Side-chain swaps in a nanobody against a Gordonia cupin

The target is a ChrR-like cupin domain-containing protein from Gordonia, possibly one domain of it: MDTSSVSTAGWDINPDGTADWVPWGEGDLARAKVLASGDDYMLVLVEARAGYRGSPHEHTSTEFSHVLSGRLRNQGIEMTSGGAYVAAIGSRHDDFEALEDATYLSVFRI

The starting binder is a nanobody (VHH): EVQLVESGGGLVQAGESLRLSCAASGSISSILLMGWYRQPPGKQREGVAAINVLDKPKYAESVKGRFAISKANAKNTVYLQMNSLRPEDTAVYYCKVATPYGSYWGQGTQVTVSS

Modelled complex:
Amino acid sequence: MDTSSVSTAGWDINPDGTADWVPWGEGDLARAKVLASGDDYMLVLVEARAGYRGSPHEHTSTEFSHVLSGRLRNQGIEMTSGGAYVAAIGSRHDDFEALEDATYLSVFRI
Amino acid sequence: EVQLVESGGGLVQAGESLRLSCAASGSISSILLMGWYRQPPGKQREGVAAINVLDKPKYAESVKGRFAISKANAKNTVYLQMNSLRPEDTAVYYCKVATPYGSYWGQGTQVTVSS
């Protein structure tokens, strides 16, 4: 790396994941923070307690997700650490439950 | 269910200012973005300004430098300070709240700027 200059123009860097938590979904079983955003995309970290259920909805943007820890059921399929999905625009999301405490990332446009 | 209550519209002279506010209430979980759209007479609704949970504002080119968006998190309220108003800013202004599950809209407040 050339040590004479380094530009961060066009970058928005969150080096330690610091962000405010917001309530997530119905009830008190999940919270989330937006780690980064740009071009209406959101990179969201969700912490869900066992028993959290996502509200049924239709995806209005492509949604990517990656499970960091725990176990959840998604559209009839159990997912654990390292698991991932992509959901297409127009697809239905109506079976999402944390089977134990879980942490996951999601990327979508809002 | 999110309920939006808008206020602050009215009739003003060109060059004057107005401040719009929109308070969100009800089921206020998962709100990631709050903002303002407007519908000028005879035109389609267009985006004006929005602010996300990271306090990042976004503005339409036509209002940059004149309008400022802000929010009060403790009140779940978004504000639009509209300075140096022009007749072409005349429109019904709508509050919007966005969640991953969909968007909610206010009923609209009329802003009329006379020359």
């Amino acid at each position: 790396m050339d040590t004479s200059s380094v530009s961060t123009a066009g970058w928005d860097i969150n080096p330690d994941g610091t962000a405010d938590w917001v309530p997530w979904g119905e009830g008190d079983l999940a919270r989330a923070k937006v780690l980064a955003s740009g071009d209406d995309y959101m990179l969201v970290l969700v912490e869900a307690r066992a028993g959290y259920r996502g509200s049924p909805h239709e995806h209005t943007s492509t949604e990517f997700s990656h499970v960091l820890s725990g176990r959840l059921r998604n559209q009839g399929i159990e997912m654990t650490s390292g698991g991932a999905y992509v959901a297409a625009i127009g697809s239905r999301h109506d079976d999402f439950e944390a089977l134990e405490d879980a942490t996951y990332l999601s990327v979508f446009r809002i | 269910e999110v309920q939006l209550v808008e206020s602050g519209g009215g009739l003003v002279q060109a060059g004057e200012s107005l401040r719009l506010s929109c308070a969100a209430s009800g089921s206020i979980s998962s709100i990631l973005l709050m903002g303002w759209y407007r519908q000028p007479p005879g035109k389609q609704r267009e985006g004006v300004a929005a602010i996300n949970v990271l306090d990042k504002p976004k503005y339409a080119e036509s209002v940059k430098g004149r309008f400022a968006i802000s929010k009060a998190n403790a009140k779940n309220t978004v504000y639009l300070q509209m300075n140096s108003l022009r007749p072409e800013d005349t429109a019904v202004y709508y509050c919007k709240v966005a969640t991953p599950y969909g968007s909610y809209w206010g009923q609209g407040t009329q802003v009329t700027v006379s020359s």

Numbering runs sequentially along each chain and follows no antibody scheme. All structures and effects on binding here are computed, not measured.

The site spans strands and loops of the target. From the binder's CDR1, Ser29 and Ser30 hydrogen-bond to the target backbone between Pro23 and Gly25, while Leu32 rests against target Trp24, Phe108 and Ile110. In CDR2, Val53 and Leu54 cover target Val34, with Leu54 also reaching Ala36. Binder Asn52 and Lys56 hydrogen-bond to target Ser37, and Lys56 and Lys58 form salt bridges with target Asp12 and Asp40, respectively. In CDR3, Ala98 meets target Ile110, Pro100 meets Trp24 and Phe108, and Tyr101 meets Ser55 and His57. Each trial is built on and compared with the template, the best design so far.

Trial 1, Ser30Arg/Lys56Phe, is expected to reduce affinity sharply. The variant has no reliable placement, so only the old contacts offer clues. Phenylalanine cannot replace the lysine's salt bridge to target Asp12, and arginine may be too long where serine lies against the target backbone.

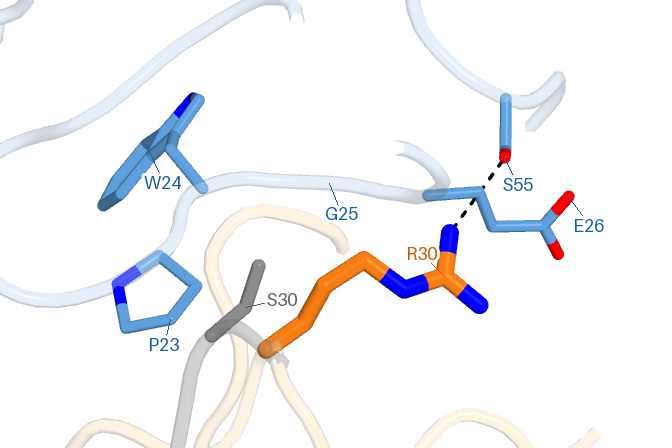
Ser30Arg near target Pro23, Trp24 and Gly25, with the old side chain gray, the new one orange and target residues blue. Here and below, any dashes link polar atoms that lie close in one sampled model; the description keeps to bonds found in a majority of the models.

Trial 2 makes the swaps Ser30Val/Leu32Thr/Val53His and is expected to hurt badly. Its binding geometry is uncertain. Two hydrophobic binder residues turn more polar, which plausibly suits neither target Val34 nor the patch of Trp24, Phe108 and Ile110.

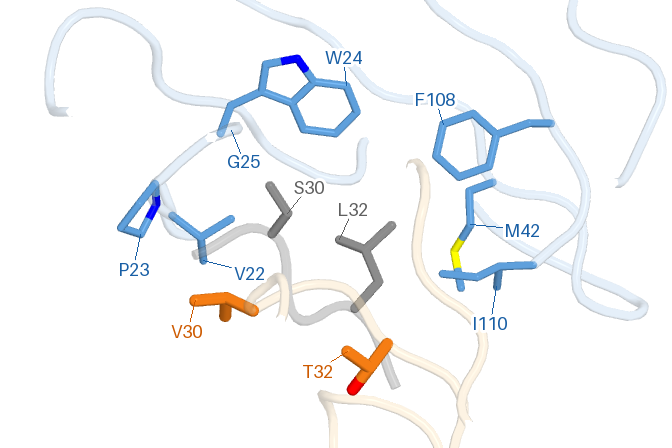
Leu32Thr and Ser30Val with target Pro23, Trp24, Phe108 and Ile110.

With Asn52Phe/Leu54Val in trial 3, a large loss of affinity is expected. No dependable complex emerges. Phenylalanine cannot make the asparagine's hydrogen bond to target Ser37, and the shorter valine may fail to span target Val34 and Ala36.

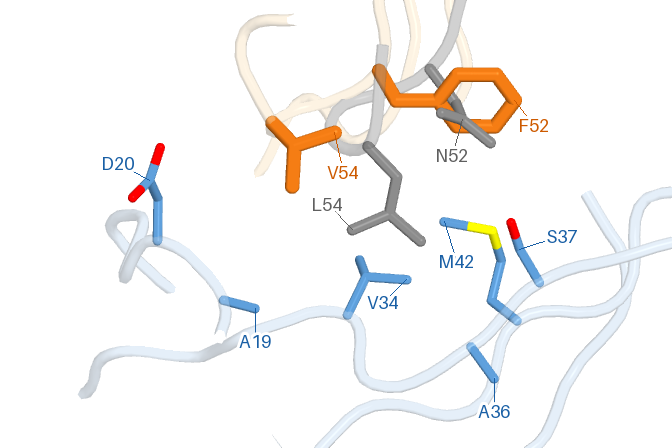
Leu54Val and Asn52Phe beside target Val34, Ala36 and Ser37.

Trial 4, Ser29Gly/Leu32Met/Leu54His, is expected to reduce affinity greatly. The new contacts cannot be assigned. Glycine drops a hydroxyl near the target backbone, and both leucines give way to differently shaped residues, perhaps loosening two hydrophobic contacts at once.

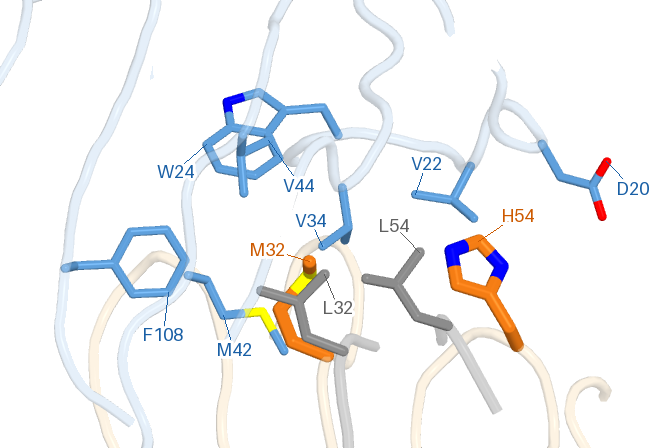
Leu32Met and Leu54His among target Trp24, Val34, Met42 and Phe108.

In trial 5, Ser30Met/Asn52Ser/Pro100Trp is expected to hurt severely. The binder finds no convincing position. Tryptophan may crowd target Trp24 and Phe108 where the compact proline fits, though the other swaps also alter hydrogen-bonding residues and could matter as much.

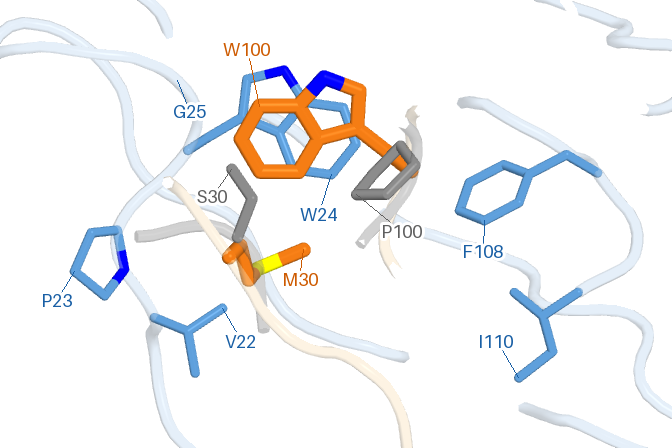
Pro100Trp and Ser30Met with target Pro23, Trp24 and Phe108.

Trial 6 tests Lys56Met/Lys58Ser/Tyr101Thr, which is expected to reduce affinity steeply. Although the resulting geometry is unreliable, the swaps remove the charges that pair with target Asp12 and Asp40 and the ring that lies against Ser55 and His57. Any of these losses could contribute.

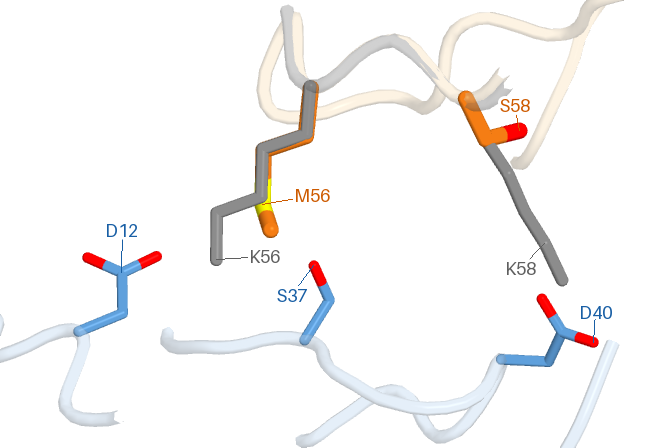
Lys56Met and Lys58Ser, laid onto the template's pose, with target Asp12, Ser37 and Asp40.

Ser27Asn/Lys58Asn/Ala98Arg, trial 7, is expected to hurt. Binder Asn27 gains a hydrogen bond to target Glu26, and Arg98 bonds to target Ser61 and the Arg109 backbone while lying against Phe108 and Ile110. However, the Asp40 salt bridge disappears and the binder shifts: its Leu32 leaves Ile110, its Asn52 leaves Ser37, and its Val53 moves from Val34 to Val22. The new contacts apparently do not repay the displaced ones.

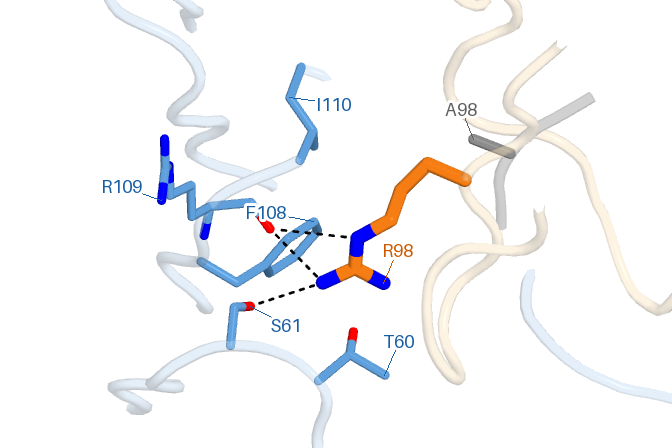
Ala98Arg with target Ser61, Phe108, Arg109 and Ile110.

Trial 8 brings Leu32Asn/Thr99Tyr and is expected to reduce affinity. Where leucine sits against target Trp24, Phe108 and Ile110, asparagine only grazes Met42 and Ile110. Tyrosine, like the threonine before it, hardly reaches Ile110. The binder shifts, gaining contacts with target Val22 and Trp24 but losing its bonds to Gly25. A polar residue facing a hydrophobic patch is a likely cost.

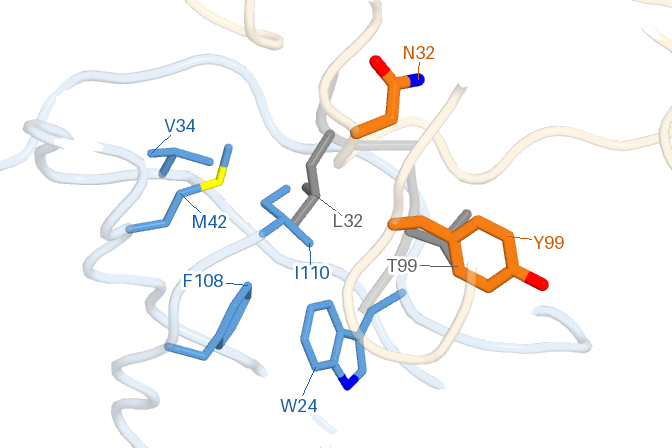
Leu32Asn and Thr99Tyr near target Trp24, Met42, Phe108 and Ile110.

For trial 9, Ser30Asp/Leu32Phe/Leu54Glu, the expected drop in affinity is large. No trustworthy arrangement results. Glutamate would put a charge against nonpolar target Val34 and Ala36, and phenylalanine, though hydrophobic, may not fit the space of binder Leu32.

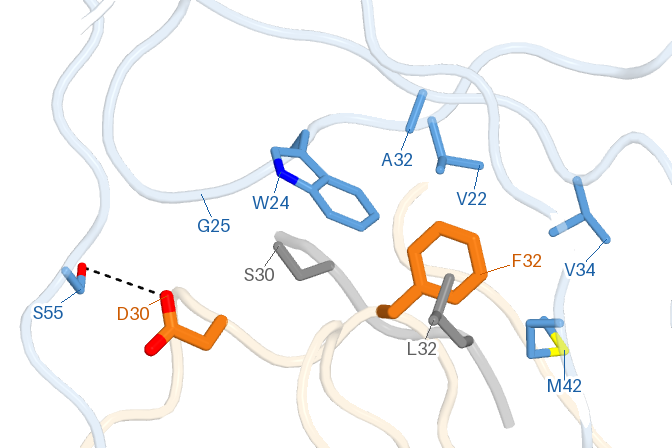
Leu32Phe and Ser30Asp with target Val22, Trp24, Gly25 and Val34.

Trial 10, Leu54Ala/Lys56Asp/Tyr101Leu, is expected to hurt greatly. The binding mode is unresolved. In the template's geometry, aspartate would face target Asp12 and probably repel it, while the smaller residues at binder positions 54 and 101 would cover less surface.

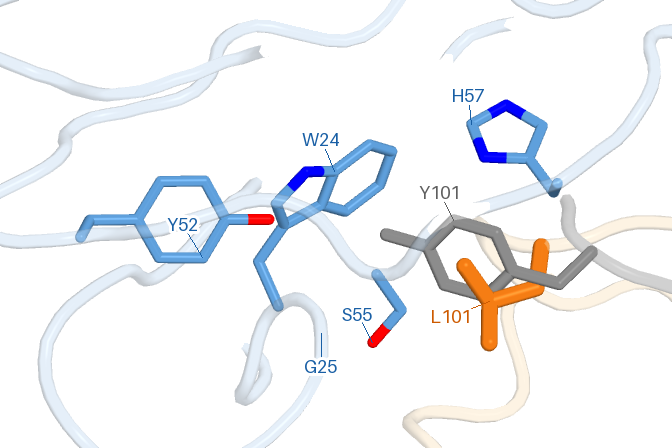
Tyr101Leu beside target Tyr52, Ser55 and His57.

In trial 11, Ile28Thr/Lys56Ile/Tyr101Thr is expected to reduce affinity heavily. The complex is again poorly defined. Binder Ile28 has no consistent target contact to lose, so suspicion falls on removing the Asp12 salt bridge and the ring against target His57. The starting design is still the template.

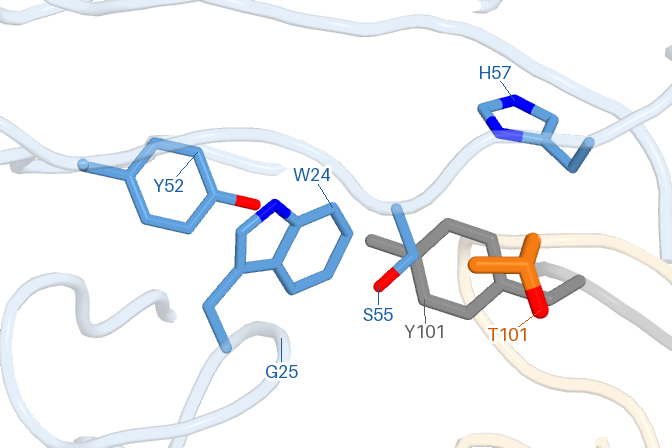
Tyr101Thr beside target Tyr52, Ser55 and His57.

Trial 12 makes the swaps Ala98Met/Thr99Ile and is expected to hurt. Methionine keeps the alanine's contact with target Ile110, and isoleucine finds no lasting partner. Elsewhere, binder Leu32 loses Ile110, and Ser29 and Ser30 lose their bonds to target Gly25. Added bulk in CDR3 may disturb how CDR1 sits.

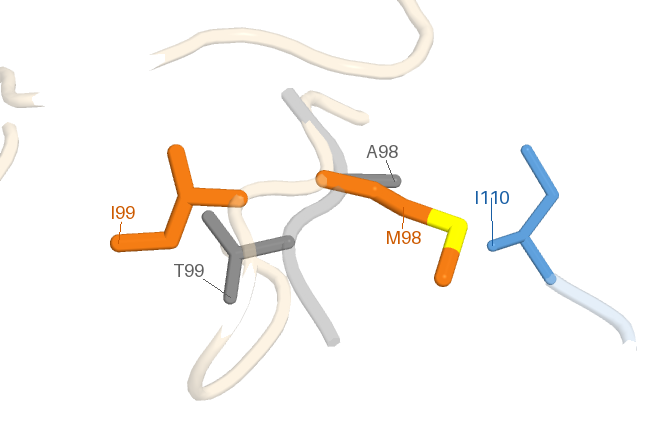
Ala98Met and Thr99Ile with target Ile110.

Trial 13, Asn52Asp/Val53Ile/Pro100Arg, is expected to enhance affinity. Aspartate keeps the hydrogen bond to target Ser37, and isoleucine stays on Val34. Arginine gives up the proline's contact with target Phe108, but retains Trp24 and adds a salt bridge to Glu63. Its long chain can lie along an aromatic ring while carrying a charge to an acid, a plausible source of the gain, though no swap is isolated. The CDR1 bonds to target Gly25 are lost, so they seem dispensable. This variant becomes the template.

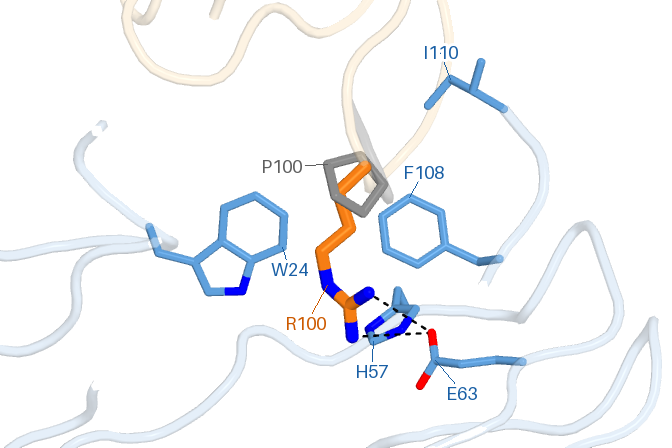
Pro100Arg with target Trp24, His57, Glu63 and Phe108.

With Leu54Met/Asp55Gly, trial 14 is expected to reduce affinity. Methionine holds target Val34 but loses Ala36, while binder Ile53 picks up Val22. Position 55 has no regular target contact in either form. Leucine's branched shape may cover the strand better, or glycine may make CDR2 too flexible.

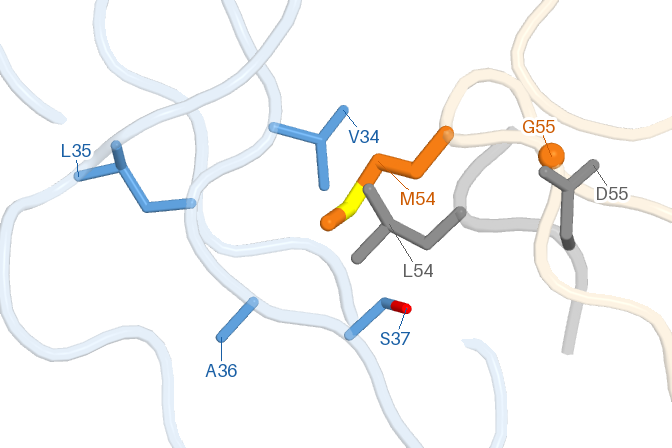
Leu54Met and Asp55Gly along target Val34, Leu35, Ala36 and Ser37.

Trial 15 tests Ser29Leu/Asp52Arg, which is expected to hurt badly. The variant cannot be placed with confidence. Binder Ser29 has no stable contact in this template, so the likelier cause is the long, positive arginine replacing a short hydrogen-bond partner of target Ser37.

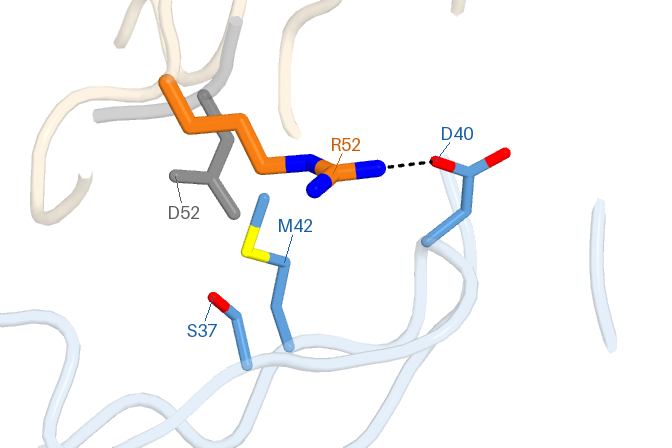
Asp52Arg near target Ser37, Asp40 and Met42.

In trial 16, Asp52Asn/Leu54Ile/Tyr101Gln is expected to reduce affinity sharply. Asparagine loses target Ser37, isoleucine keeps Val34 but not Ala36, and glutamine only brushes Ser55, Pro56 and His57. The binder shifts, pulling its Ile53, Lys56 and Ala98 off target Val34, Ser37 and Ile110, respectively. Since Asn52 bonds to Ser37 in the starting design, that reversion alone seems an unlikely explanation.

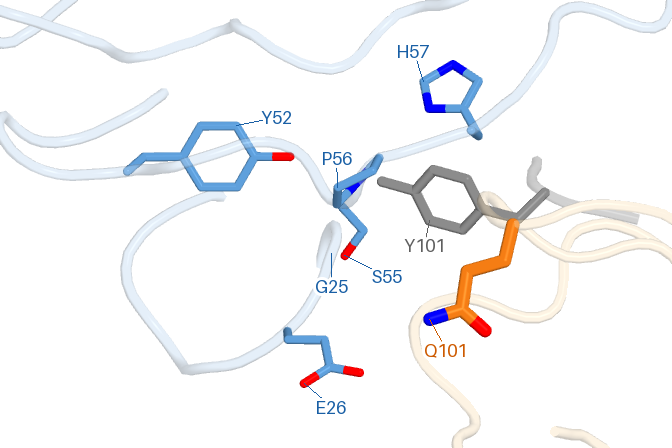
Tyr101Gln with target Ser55, Pro56 and His57.

Ser30Thr/Ala98Thr/Thr99Glu, trial 17, is expected to help. Binder Ser30 has no persistent contact in the template, whereas Thr30 rests on target Val22 and hydrogen-bonds to the Pro23 backbone. Threonine's methyl and hydroxyl plausibly suit that mixed surface, though the three swaps are only tested together. Binder Thr98 keeps the contact with target Ile110, and Glu99 has no steady partner. All three enter the template.

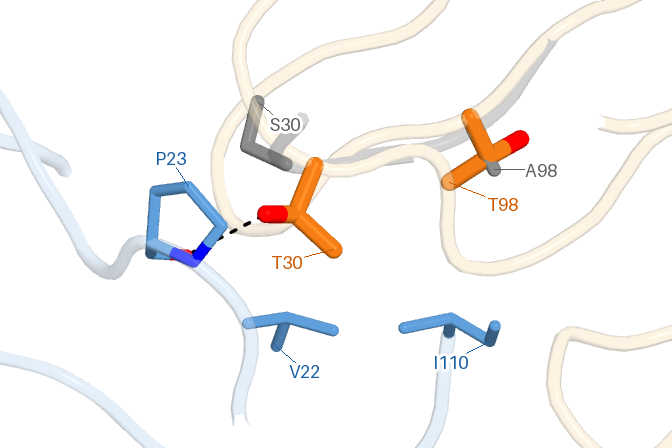
Ser30Thr and Ala98Thr with target Val22, Pro23 and Ile110.

Trial 18 brings Ser29Gly/Leu33Lys and is expected to enhance affinity. Lysine trades the leucine's contact with target Ile110 for a salt bridge to Asp40, while glycine gives up only glancing contacts with Pro23 and Gly25. The charge pair is the likelier benefit, although glycine could also relax the loop. Its presence here suggests that the loss in trial 4 owes more to the leucine swaps. Both changes are kept.

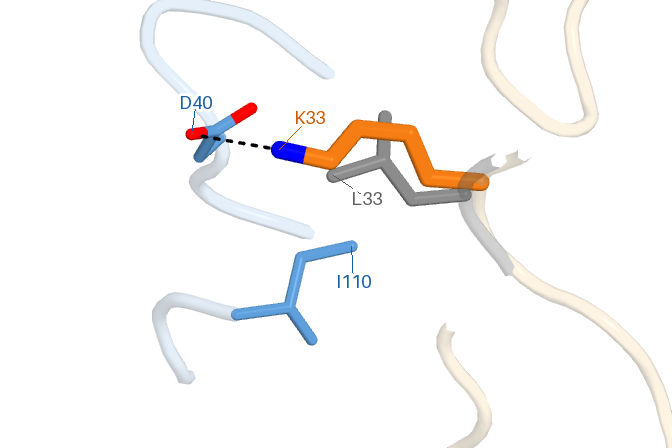
Leu33Lys with target Asp40 and Ile110.

The best design overall comes from trial 18 and carries Ser29Gly/Ser30Thr/Leu33Lys/Asn52Asp/Val53Ile/Ala98Thr/Thr99Glu/Pro100Arg. Its interface is confidently modelled, and it is expected to bind far better than the start. Its sequence is: EVQLVESGGGLVQAGESLRLSCAASGSIGTILKMGWYRQPPGKQREGVAAIDILDKPKYAESVKGRFAISKANAKNTVYLQMNSLRPEDTAVYYCKVTERYGSYWGQGTQVTVSS

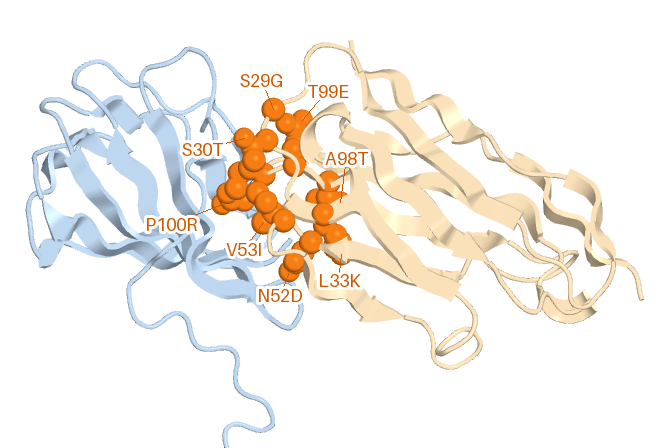
The whole final complex, with the target pale blue, the binder pale orange and side chains that differ from the start as orange spheres.

The predictions favor a binder with closely fitted hydrophobic contacts and positive charges that reach the target's acids. Binder Leu32 covers target Phe108 and Ile110, Ile53 and Leu54 cover the strand around Val34 and Ala36, and Tyr101 lies against His57. The salt bridges join binder Lys33 to target Asp40, Lys56 to Asp12, and Arg100 to Glu63, with that arginine also touching Trp24 and Phe108 in the final model. Binder Lys58 is no longer among the steady contacts. Small polar residues complete the fit: Thr30 at target Val22 and Pro23, Asp52 at Ser37, and Thr98 at Ile110.

The predictions disfavor replacing binder Leu32, Leu54, Lys56 or Tyr101, even with other hydrophobic residues in place of the leucines, and disfavor long or bulky side chains at positions 30, 52 and 98. Every trial combines swaps, so these preferences are inferences from recurring patterns. Extra contacts appear to pay when the binder stays seated, and changes that shift it off its existing contacts are expected to hurt.